# Mutating a nanobody against a Pontibacillus globin-sensor domain

The target was a globin-sensor domain-containing protein from Pontibacillus, possibly just one domain of it. The site was a largely helical surface mixing polar, charged and hydrophobic side chains.

Target sequence: MFTTMMKDETIQHVYSSFLEKYPKLLSIYDQEKLEHIRQDTLYHIEHLEAASEFRMDSIFFDYVKWTDSVLSSRGIKTELLIDCFTWIKEIMHIYKQHNKDQGYYTYLLDEGITILNSKVISEKSQ

Starting nanobody sequence: QVQLQESGGGLVQAGGSLRLSCAASGNGFRFRSFGWYRQAPGKEREFVAAIFNNKHTLYADSVKGRFTISRDNAKNTVYLQMNSLKPEDTAVYYCASVLEEYWGQGTQVTVSS

Predicted starting complex, target first:
């Protein structure tokens, strides 16, 4: 499980990383949309935690497919979700000694990224 | 493909300082996150410091306050400033991506008492 401190660190890392990689988001998005980046990151964490608690990988994998579908329908590229998962992995990797579930979360995120990459590759081939 | 090359290691007396450099080749340096890791003989490799693409830094507890990681995106280079060195800092120091997908060759740091 993520501690409150780890959730906050992860959310801030993802948020700041988006703004660094996509600086035009500050000129395009209002404050409400920028805060959705934080809320979505929290949702990702909560589904990782649920999958771990119930030992059901499908909780996370079905969530990944659903979230990407919703975001894509709003014009948000799948690559941004892949970036988000990658940044979550970075923080967890550095803090791995503080979270015994870290190995399982990394597995879920890796498989989630594989799912998302398969879609990106397929779309570019068309 | 990212290639990493460390430099700046050497022999130094306890209490001394060294600055390690990690030159990165390949595209996208400014979007990548890097770390320094170290491995002493007979021990597992351990995390030392990280600097993320958003320029935030993190440190292992054993080096906080003594080591400073930094980056120069114009030079595609990551640095580790090591101050107040102790004999237990003796190790081969590796530059790597934070997720450990790419590694340098390592540079030896030896701290004599």
């Amino acid at each position: 499980m993520f501690t409150t401190m780890m959730k906050d660190e992860t959310i801030q890392h993802v948020y700041s990383s988006f703004l660094e990689k996509y600086p035009k988001l500050l000129s395009i998005y209002d404050q409400e949309k920028l805060e959705h980046i934080r809320q979505d990151t929290l949702y990702h964490i909560e589904h990782l935690e649920a999958a771990s608690e119930f030992r059901m990988d499908s909780i996370f994998f079905d969530y990944v497919k659903w979230t990407d579908s919703v975001l894509s329908s709003r014009g948000i590229k799948t690559e941004l979700l892949i970036d988000c998962f990658t940044w979550i992995k970075e923080i967890m990797h550095i803090y791995k000694q503080h979270n015994k579930d870290q190995g399982y979360y990394t597995y879920l995120l890796d498989e989630g990224i594989t799912i998302l990459n398969s879609k990106v590759i397929s779309e570019k081939s068309q | 493909q990212v290639q990493l090359q460390e430099s700046g290691g050497g022999l130094v007396q306890a209490g001394g300082s060294l600055r390690l450099s990690c030159a990165a080749s390949g595209n996208g340096f400014r979007f990548r996150s890097f770390g320094w890791y170290r491995q002493a003989p007979g021990k597992e490799r351990e995390f030392v410091a990280a600097i993320f693409n958003n320029k935030h830094t993190l440190y292992a507890d054993s080096v906080k306050g003594r080591f400073t990681i930094s980056r120069d995106n114009a030079k595609n280079t990551v640095y580790l400033q090591m101050n107040s060195l102790k004999p237990e800092d003796t190790a081969v120091y590796y530059c790597a991506s934070v997720l450990e997908e790419y590694w340098g060759q390592g540079t030896q740091v030896t701290v004599s008492s």

All structures and binding outcomes here were computed, not measured. Numbering runs sequentially along each chain rather than by an antibody scheme, and every mutation was in the binder.

At the start, the binder's CDR2 met target H13, S16, S17 and E20, and its CDR3 met target K89, E90 and H93. Binder F47, A50, F52, L58 and V98 gathered around target I94, while binder S33 hydrogen-bonded to target E90.

## Candidate 1: N54→H/V98→S

In CDR2, N54 hydrogen-bonded to target H13 and S17 and touched S16. In CDR3, V98 lay against target E90 and I94, with a backbone hydrogen bond to H93. The binder was altered by N54→H/V98→S, and its predicted grip was greatly loosened. No reliable pose emerged. Histidine may have disrupted the hydrogen bonds, or serine may have covered I94 poorly.

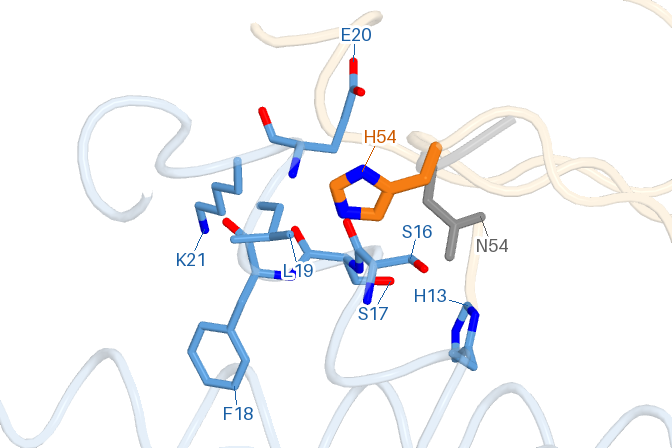
N54→H overlaid on the earlier pose near target H13, S16 and S17, with the old side chain gray, the new one orange and target residues blue. The close-ups each come from a single predicted structure, whose polar contacts are dashed; the text counts only contacts that most of the models share.

## Candidate 2: V98→N

V98→N alone put a polar amide in place of the valine beside target E90 and I94. Once it was made, the predicted interaction was undermined, and the binder's placement became uncertain. Asparagine was probably a poor partner for the hydrocarbon side chain of I94.

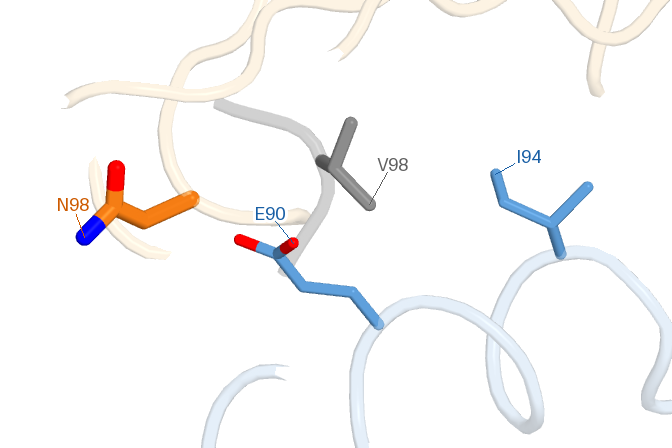
V98→N overlaid on the earlier pose, with target E90 and I94.

## Candidate 3: F52→I/E100→M

F52 in CDR2 rested against target H13, I91 and I94, while E100 in CDR3 touched and hydrogen-bonded to target H93. The variant showed a large loss in predicted affinity and had no dependable pose. Isoleucine lacks the ring's broad face and methionine cannot replace that hydrogen bond, so either could have contributed.

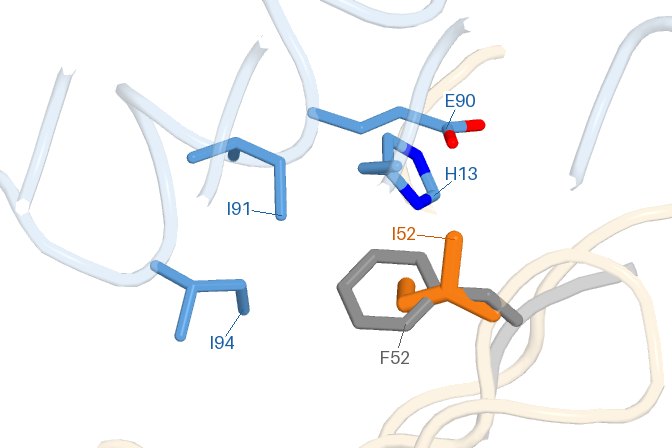
F52→I overlaid on the earlier pose, with target H13, I91 and I94.

## Candidate 4: F52→Y/V98→A

Both original residues touched target I94; the mutations added a hydroxyl to one and shortened the other. Swapped into the running best, F52→Y/V98→A severely impaired predicted binding, leaving the pose unresolved. A buried hydroxyl or a gap beside I94 could explain this.

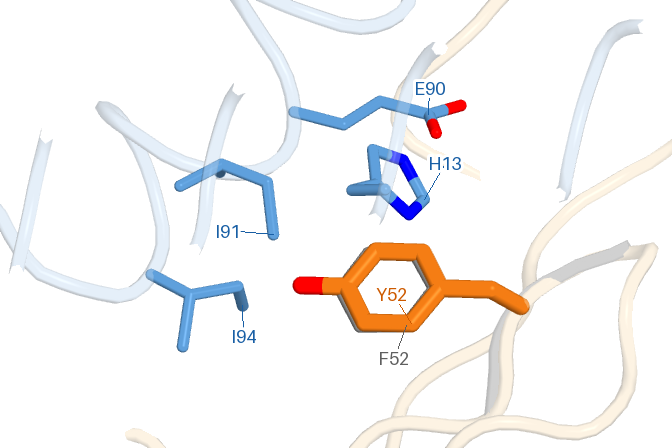
F52→Y overlaid on the earlier pose, with target H13, I91 and I94.

## Candidate 5: N54→Y/L99→V

N54 bonded to target H13 and S17, and L99 in CDR3 lay along target K89, E90 and H93. The computed verdict was a large loss in affinity, without a trustworthy pose. Tyrosine may have been too bulky, or valine too short to reach leucine's partners.

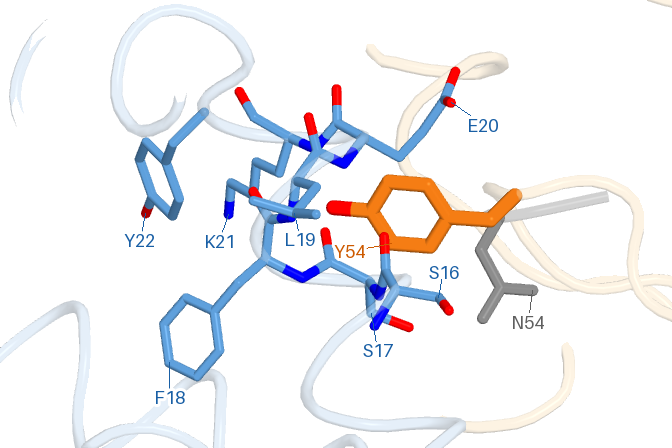
N54→Y overlaid on the earlier pose, with target S16, S17 and E20.

## Candidate 6: F31→I/L99→V

F31 in CDR1 leaned on target K21, and L99 on target K89, E90 and H93. With both replaced by smaller, β-branched residues, the modelled grip was much looser and no convincing complex formed. Lost contact with the nonpolar stems of those target side chains was a possible cause.

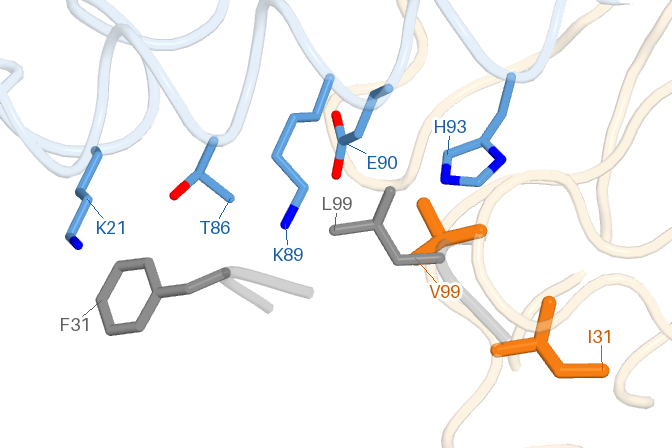
L99→V and F31→I, with target K21, K89, E90 and H93.

## Candidate 7: N53→G/L99→I

N53 in CDR2 touched and hydrogen-bonded to target S17, while L99 met target K89, E90 and H93. Once N53→G/L99→I was made, the predicted interaction was badly undermined, and the pose was doubtful. Glycine may have made the loop too flexible, or isoleucine's branching may have fitted poorly.

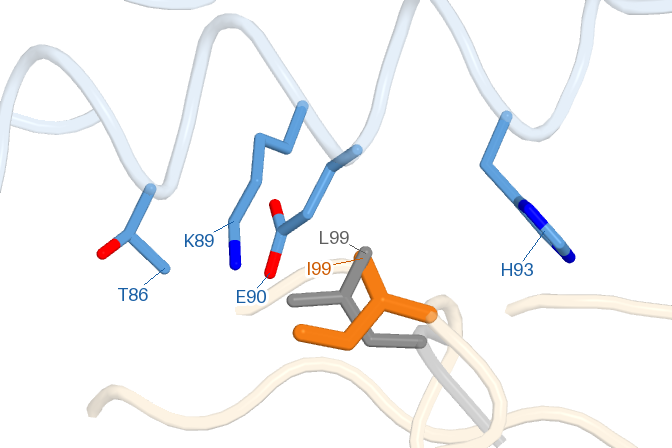
L99→I, with target K89, E90 and H93.

## Candidate 8: N54→T

N54→T alone replaced the amide bonded to target H13 and S17 with a shorter, hydroxyl-bearing side chain. The result was a loss in predicted affinity, with no secure placement. In this version of the loop, threonine probably could not reproduce asparagine's hydrogen bonds.

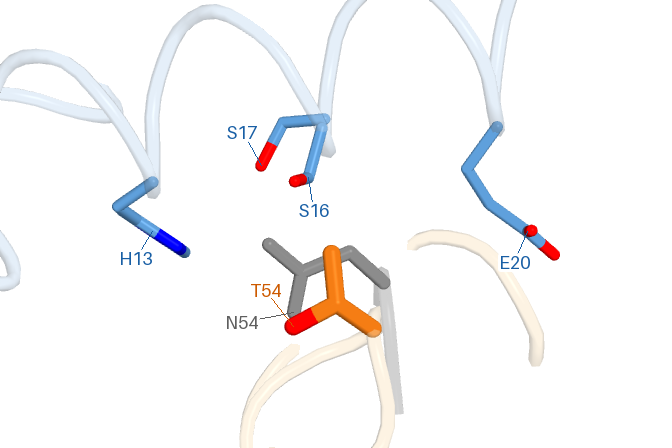
N54→T, with target H13, S16, S17 and E20.

## Candidate 9: F52→N/L58→V

F52 touched target H13, I91 and I94, and L58 in CDR2 touched target I94 and Y95. Swapped into the running best, still the starting design, the pair sharply impaired predicted binding. No credible pose was found. Both mutations removed hydrophobic bulk near I94, a plausible cause.

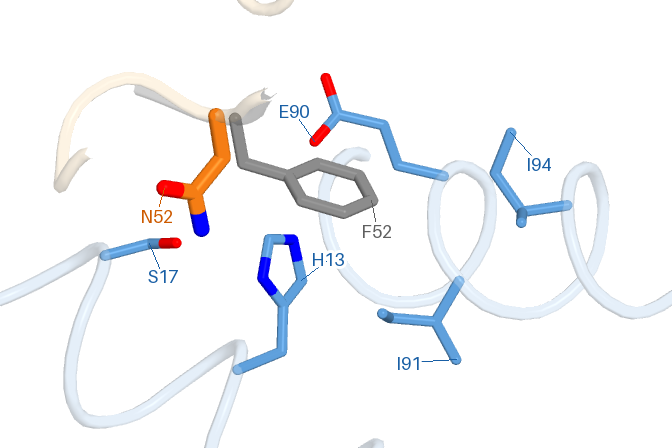
F52→N overlaid on the earlier pose, with target H13, I91 and I94.

## Candidate 10: N53→S/E101→D

N53 hydrogen-bonded to target S17, whereas E101 in CDR3 had no consistent partner. The computed verdict was a gain in affinity, and this candidate became the running best.

S53 made no lasting contact, but D101 formed a salt bridge with target K96. Binder framework Y37 also settled against target I94 and K96 and hydrogen-bonded to the I94 backbone. Binder F31 left target K21, F52 left I91, and N54 lost its bond to the H13 backbone. The binder seemed to have shifted toward K96, perhaps because the shorter aspartate placed its charge better, though neither mutation was tested alone.

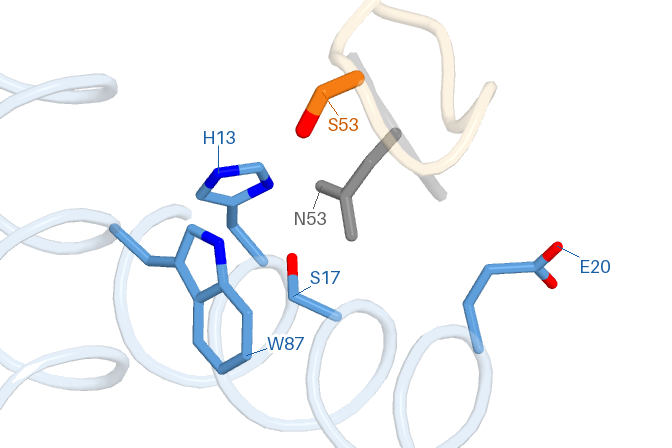
N53→S, with target H13, S17, E20 and W87.

## Candidate 11: V98→P

V98 now touched target E90, H93 and I94, and its backbone hydrogen-bonded to target K96. With the binder altered by V98→P, its predicted grip was greatly loosened and its pose uncertain. Proline has no backbone NH and restricts loop shape, so it probably disturbed both the bonding and the packing.

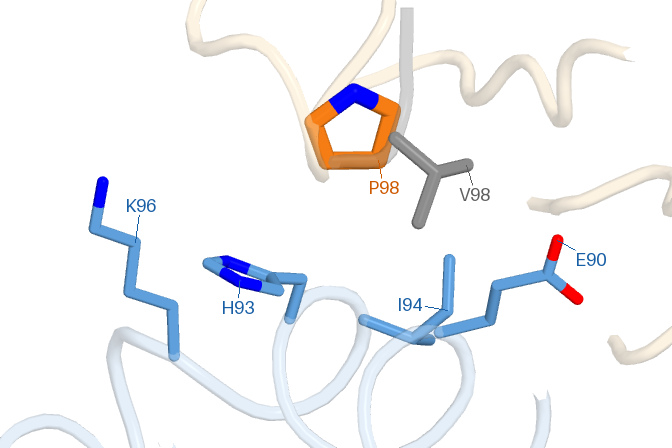
V98→P, with target E90, H93, I94 and K96.

## Candidate 12: R30→S/N54→T

R30 in CDR1 had no regular contact, and N54 retained a hydrogen bond to target S17. Once R30→S/N54→T was made, the predicted interaction was strengthened, and both mutations were carried forward.

S30 remained without a partner, while T54 lay against target S17 and W87. N54→T had been unfavorable in candidate 8, but asparagine had since lost its bonds to H13, so replacing it may have cost less. R30→S could also have contributed, although the contacts did not show how.

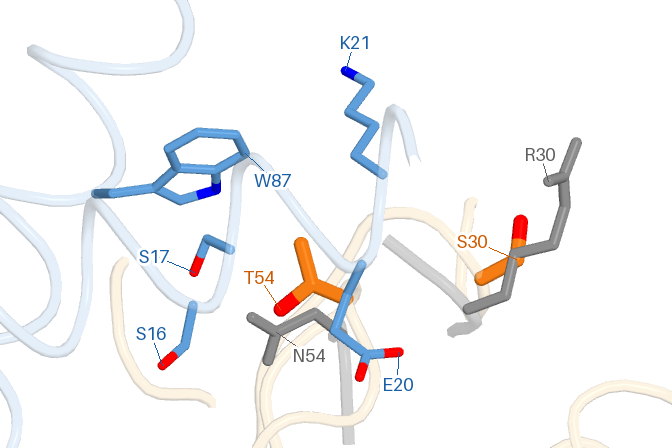
N54→T and R30→S, with target S17, E20 and W87.

## Candidate 13: V98→P

V98→P was tried on the updated running best, where valine still touched target E90, H93 and I94 and bonded to K96. The variant showed a large loss in predicted affinity and no reliable pose. The changes in other loops had apparently not eased the constraints on this backbone.

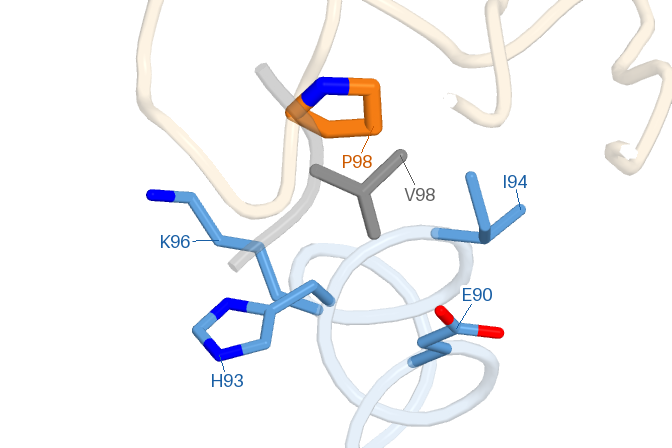
V98→P, with target E90, H93, I94 and K96.

## Candidate 14: H56→L/V98→P

H56 in CDR2 touched target S16, while V98 contacted target E90, H93, I94 and K96. Swapped into the running best, the pair severely impaired predicted binding, and the complex was unresolved. Proline alone had done likewise, so the result said little about leucine.

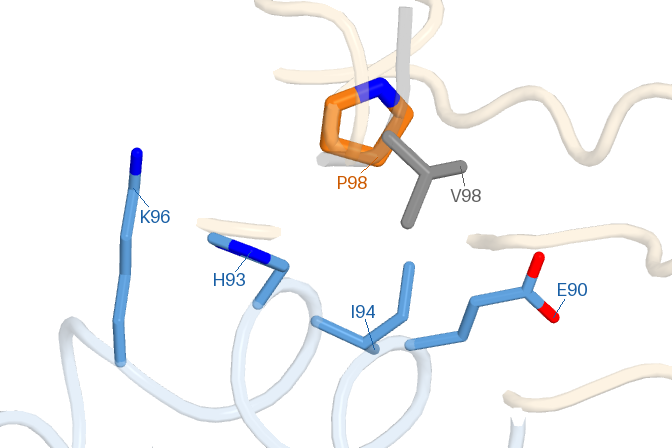
V98→P from the paired mutation, with target E90, H93, I94 and K96.

## Candidate 15: E100→D

E100 had met target H93 at the start but no longer had a consistent contact. The computed verdict on E100→D was no real difference in affinity, and glutamate was kept. D100 also lacked a partner, so shortening the acid probably changed little at the interface.

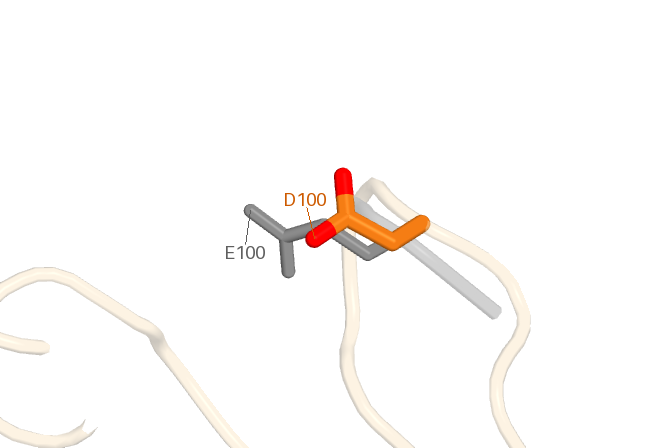
E100→D, with no target residue close enough to be drawn.

## Candidate 16: K55→G/V98→P

K55 in CDR2, originally salt-bridged to target E20, now had no persistent partner; V98 still lay against target E90, H93 and I94. With both altered, the predicted grip was far looser and no dependable pose remained. Proline could account for this, leaving glycine's effect unknown.

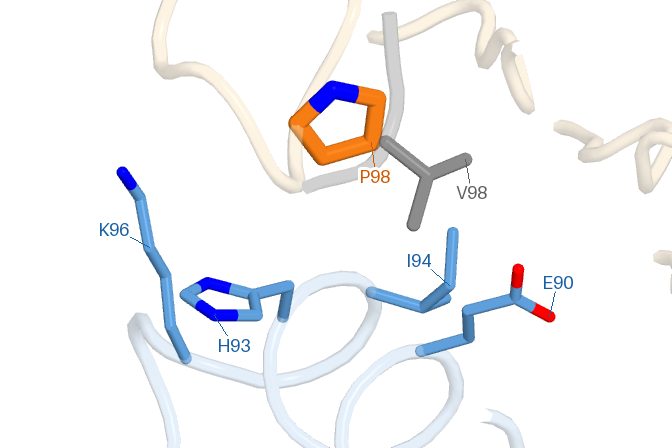
V98→P from the paired mutation, with target E90, H93, I94 and K96.

## Candidate 17: G28→I/V98→P

G28 in CDR1 made no regular contact, whereas V98 touched target E90, H93 and I94 and bonded to K96. Once the pair was introduced, the modelled interaction was badly undermined, with no convincing placement. Proline was again the likely cause, masking any effect of isoleucine.

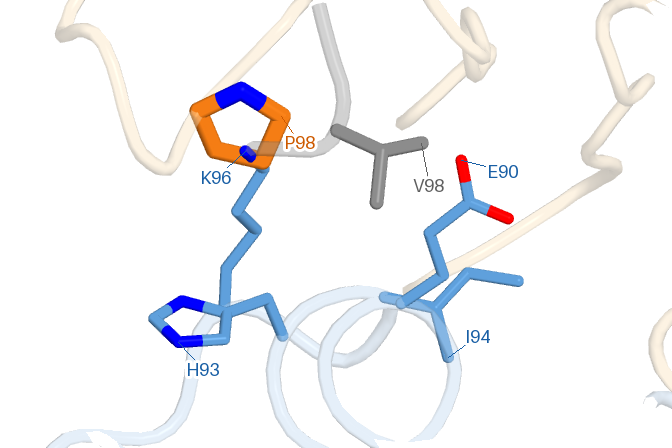
V98→P overlaid on the earlier pose, with target E90, H93, I94 and K96.

## Candidate 18: H56→L

H56→L alone replaced the polar ring beside target S16 with an aliphatic side chain. The variant showed a large gain in predicted affinity and became the running best.

L56 lay against target S16, S17 and E20, while binder T54 lost contact with target W87. Leucine probably fitted the helix better, covering the small serines and the nonpolar stem of the glutamate. In candidate 14, proline had apparently hidden this benefit.

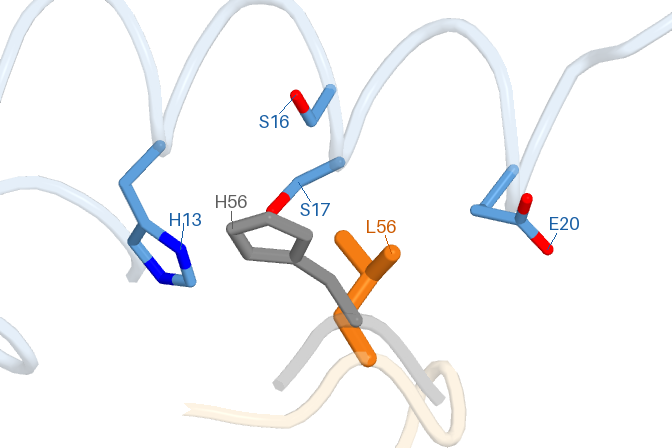
H56→L, with target H13, S16, S17 and E20.

## The final design

Candidate 18 was the overall best, carrying R30→S/N53→S/N54→T/H56→L/E101→D. Its predicted binding was far better than the start's, and its interface was modelled with confidence.

Final sequence: QVQLQESGGGLVQAGGSLRLSCAASGNGFSFRSFGWYRQAPGKEREFVAAIFSTKLTLYADSVKGRFTISRDNAKNTVYLQMNSLKPEDTAVYYCASVLEDYWGQGTQVTVSS

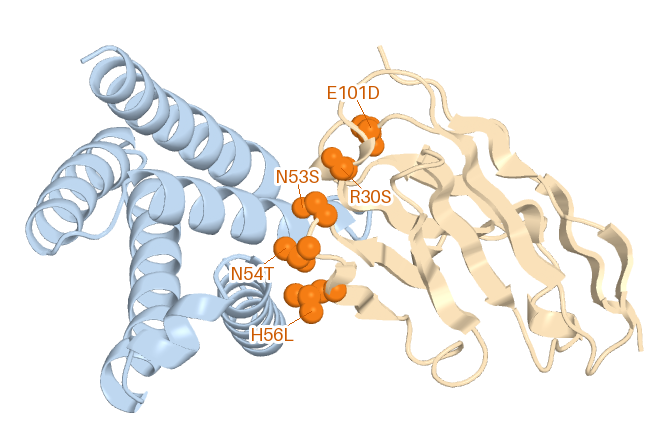
The final complex, with the target pale blue, the binder pale orange and the side chains that differ from the start as orange spheres.

## What this target wants from a binder

The predictions favored a hydrophobic cluster around target I94, supplied by binder Y37, F47, A50, F52 and V98. Valine at 98 was the best supported, since asparagine and proline each reduced predicted binding alone. Nearby, binder L99 covered target K89, E90 and H93, and binder S33 hydrogen-bonded to E90. Every replacement of F52 or L99 fared poorly, but always alongside another mutation, so the case for phenylalanine and leucine was less direct.

At target K96, the favored designs offered a short acid at binder 101, contact from Y37 and W103, and backbone hydrogen bonds from S97 and V98. Along target S16, S17 and E20, leucine at binder 56 gave the clearest predicted gain. Threonine at 54, which ended against E20, appeared to depend on its context, while position 100 accepted either acid.

The predictions argued against proline or a polar amide at binder 98 and, more tentatively, against thinning the hydrophobic cover around target I94.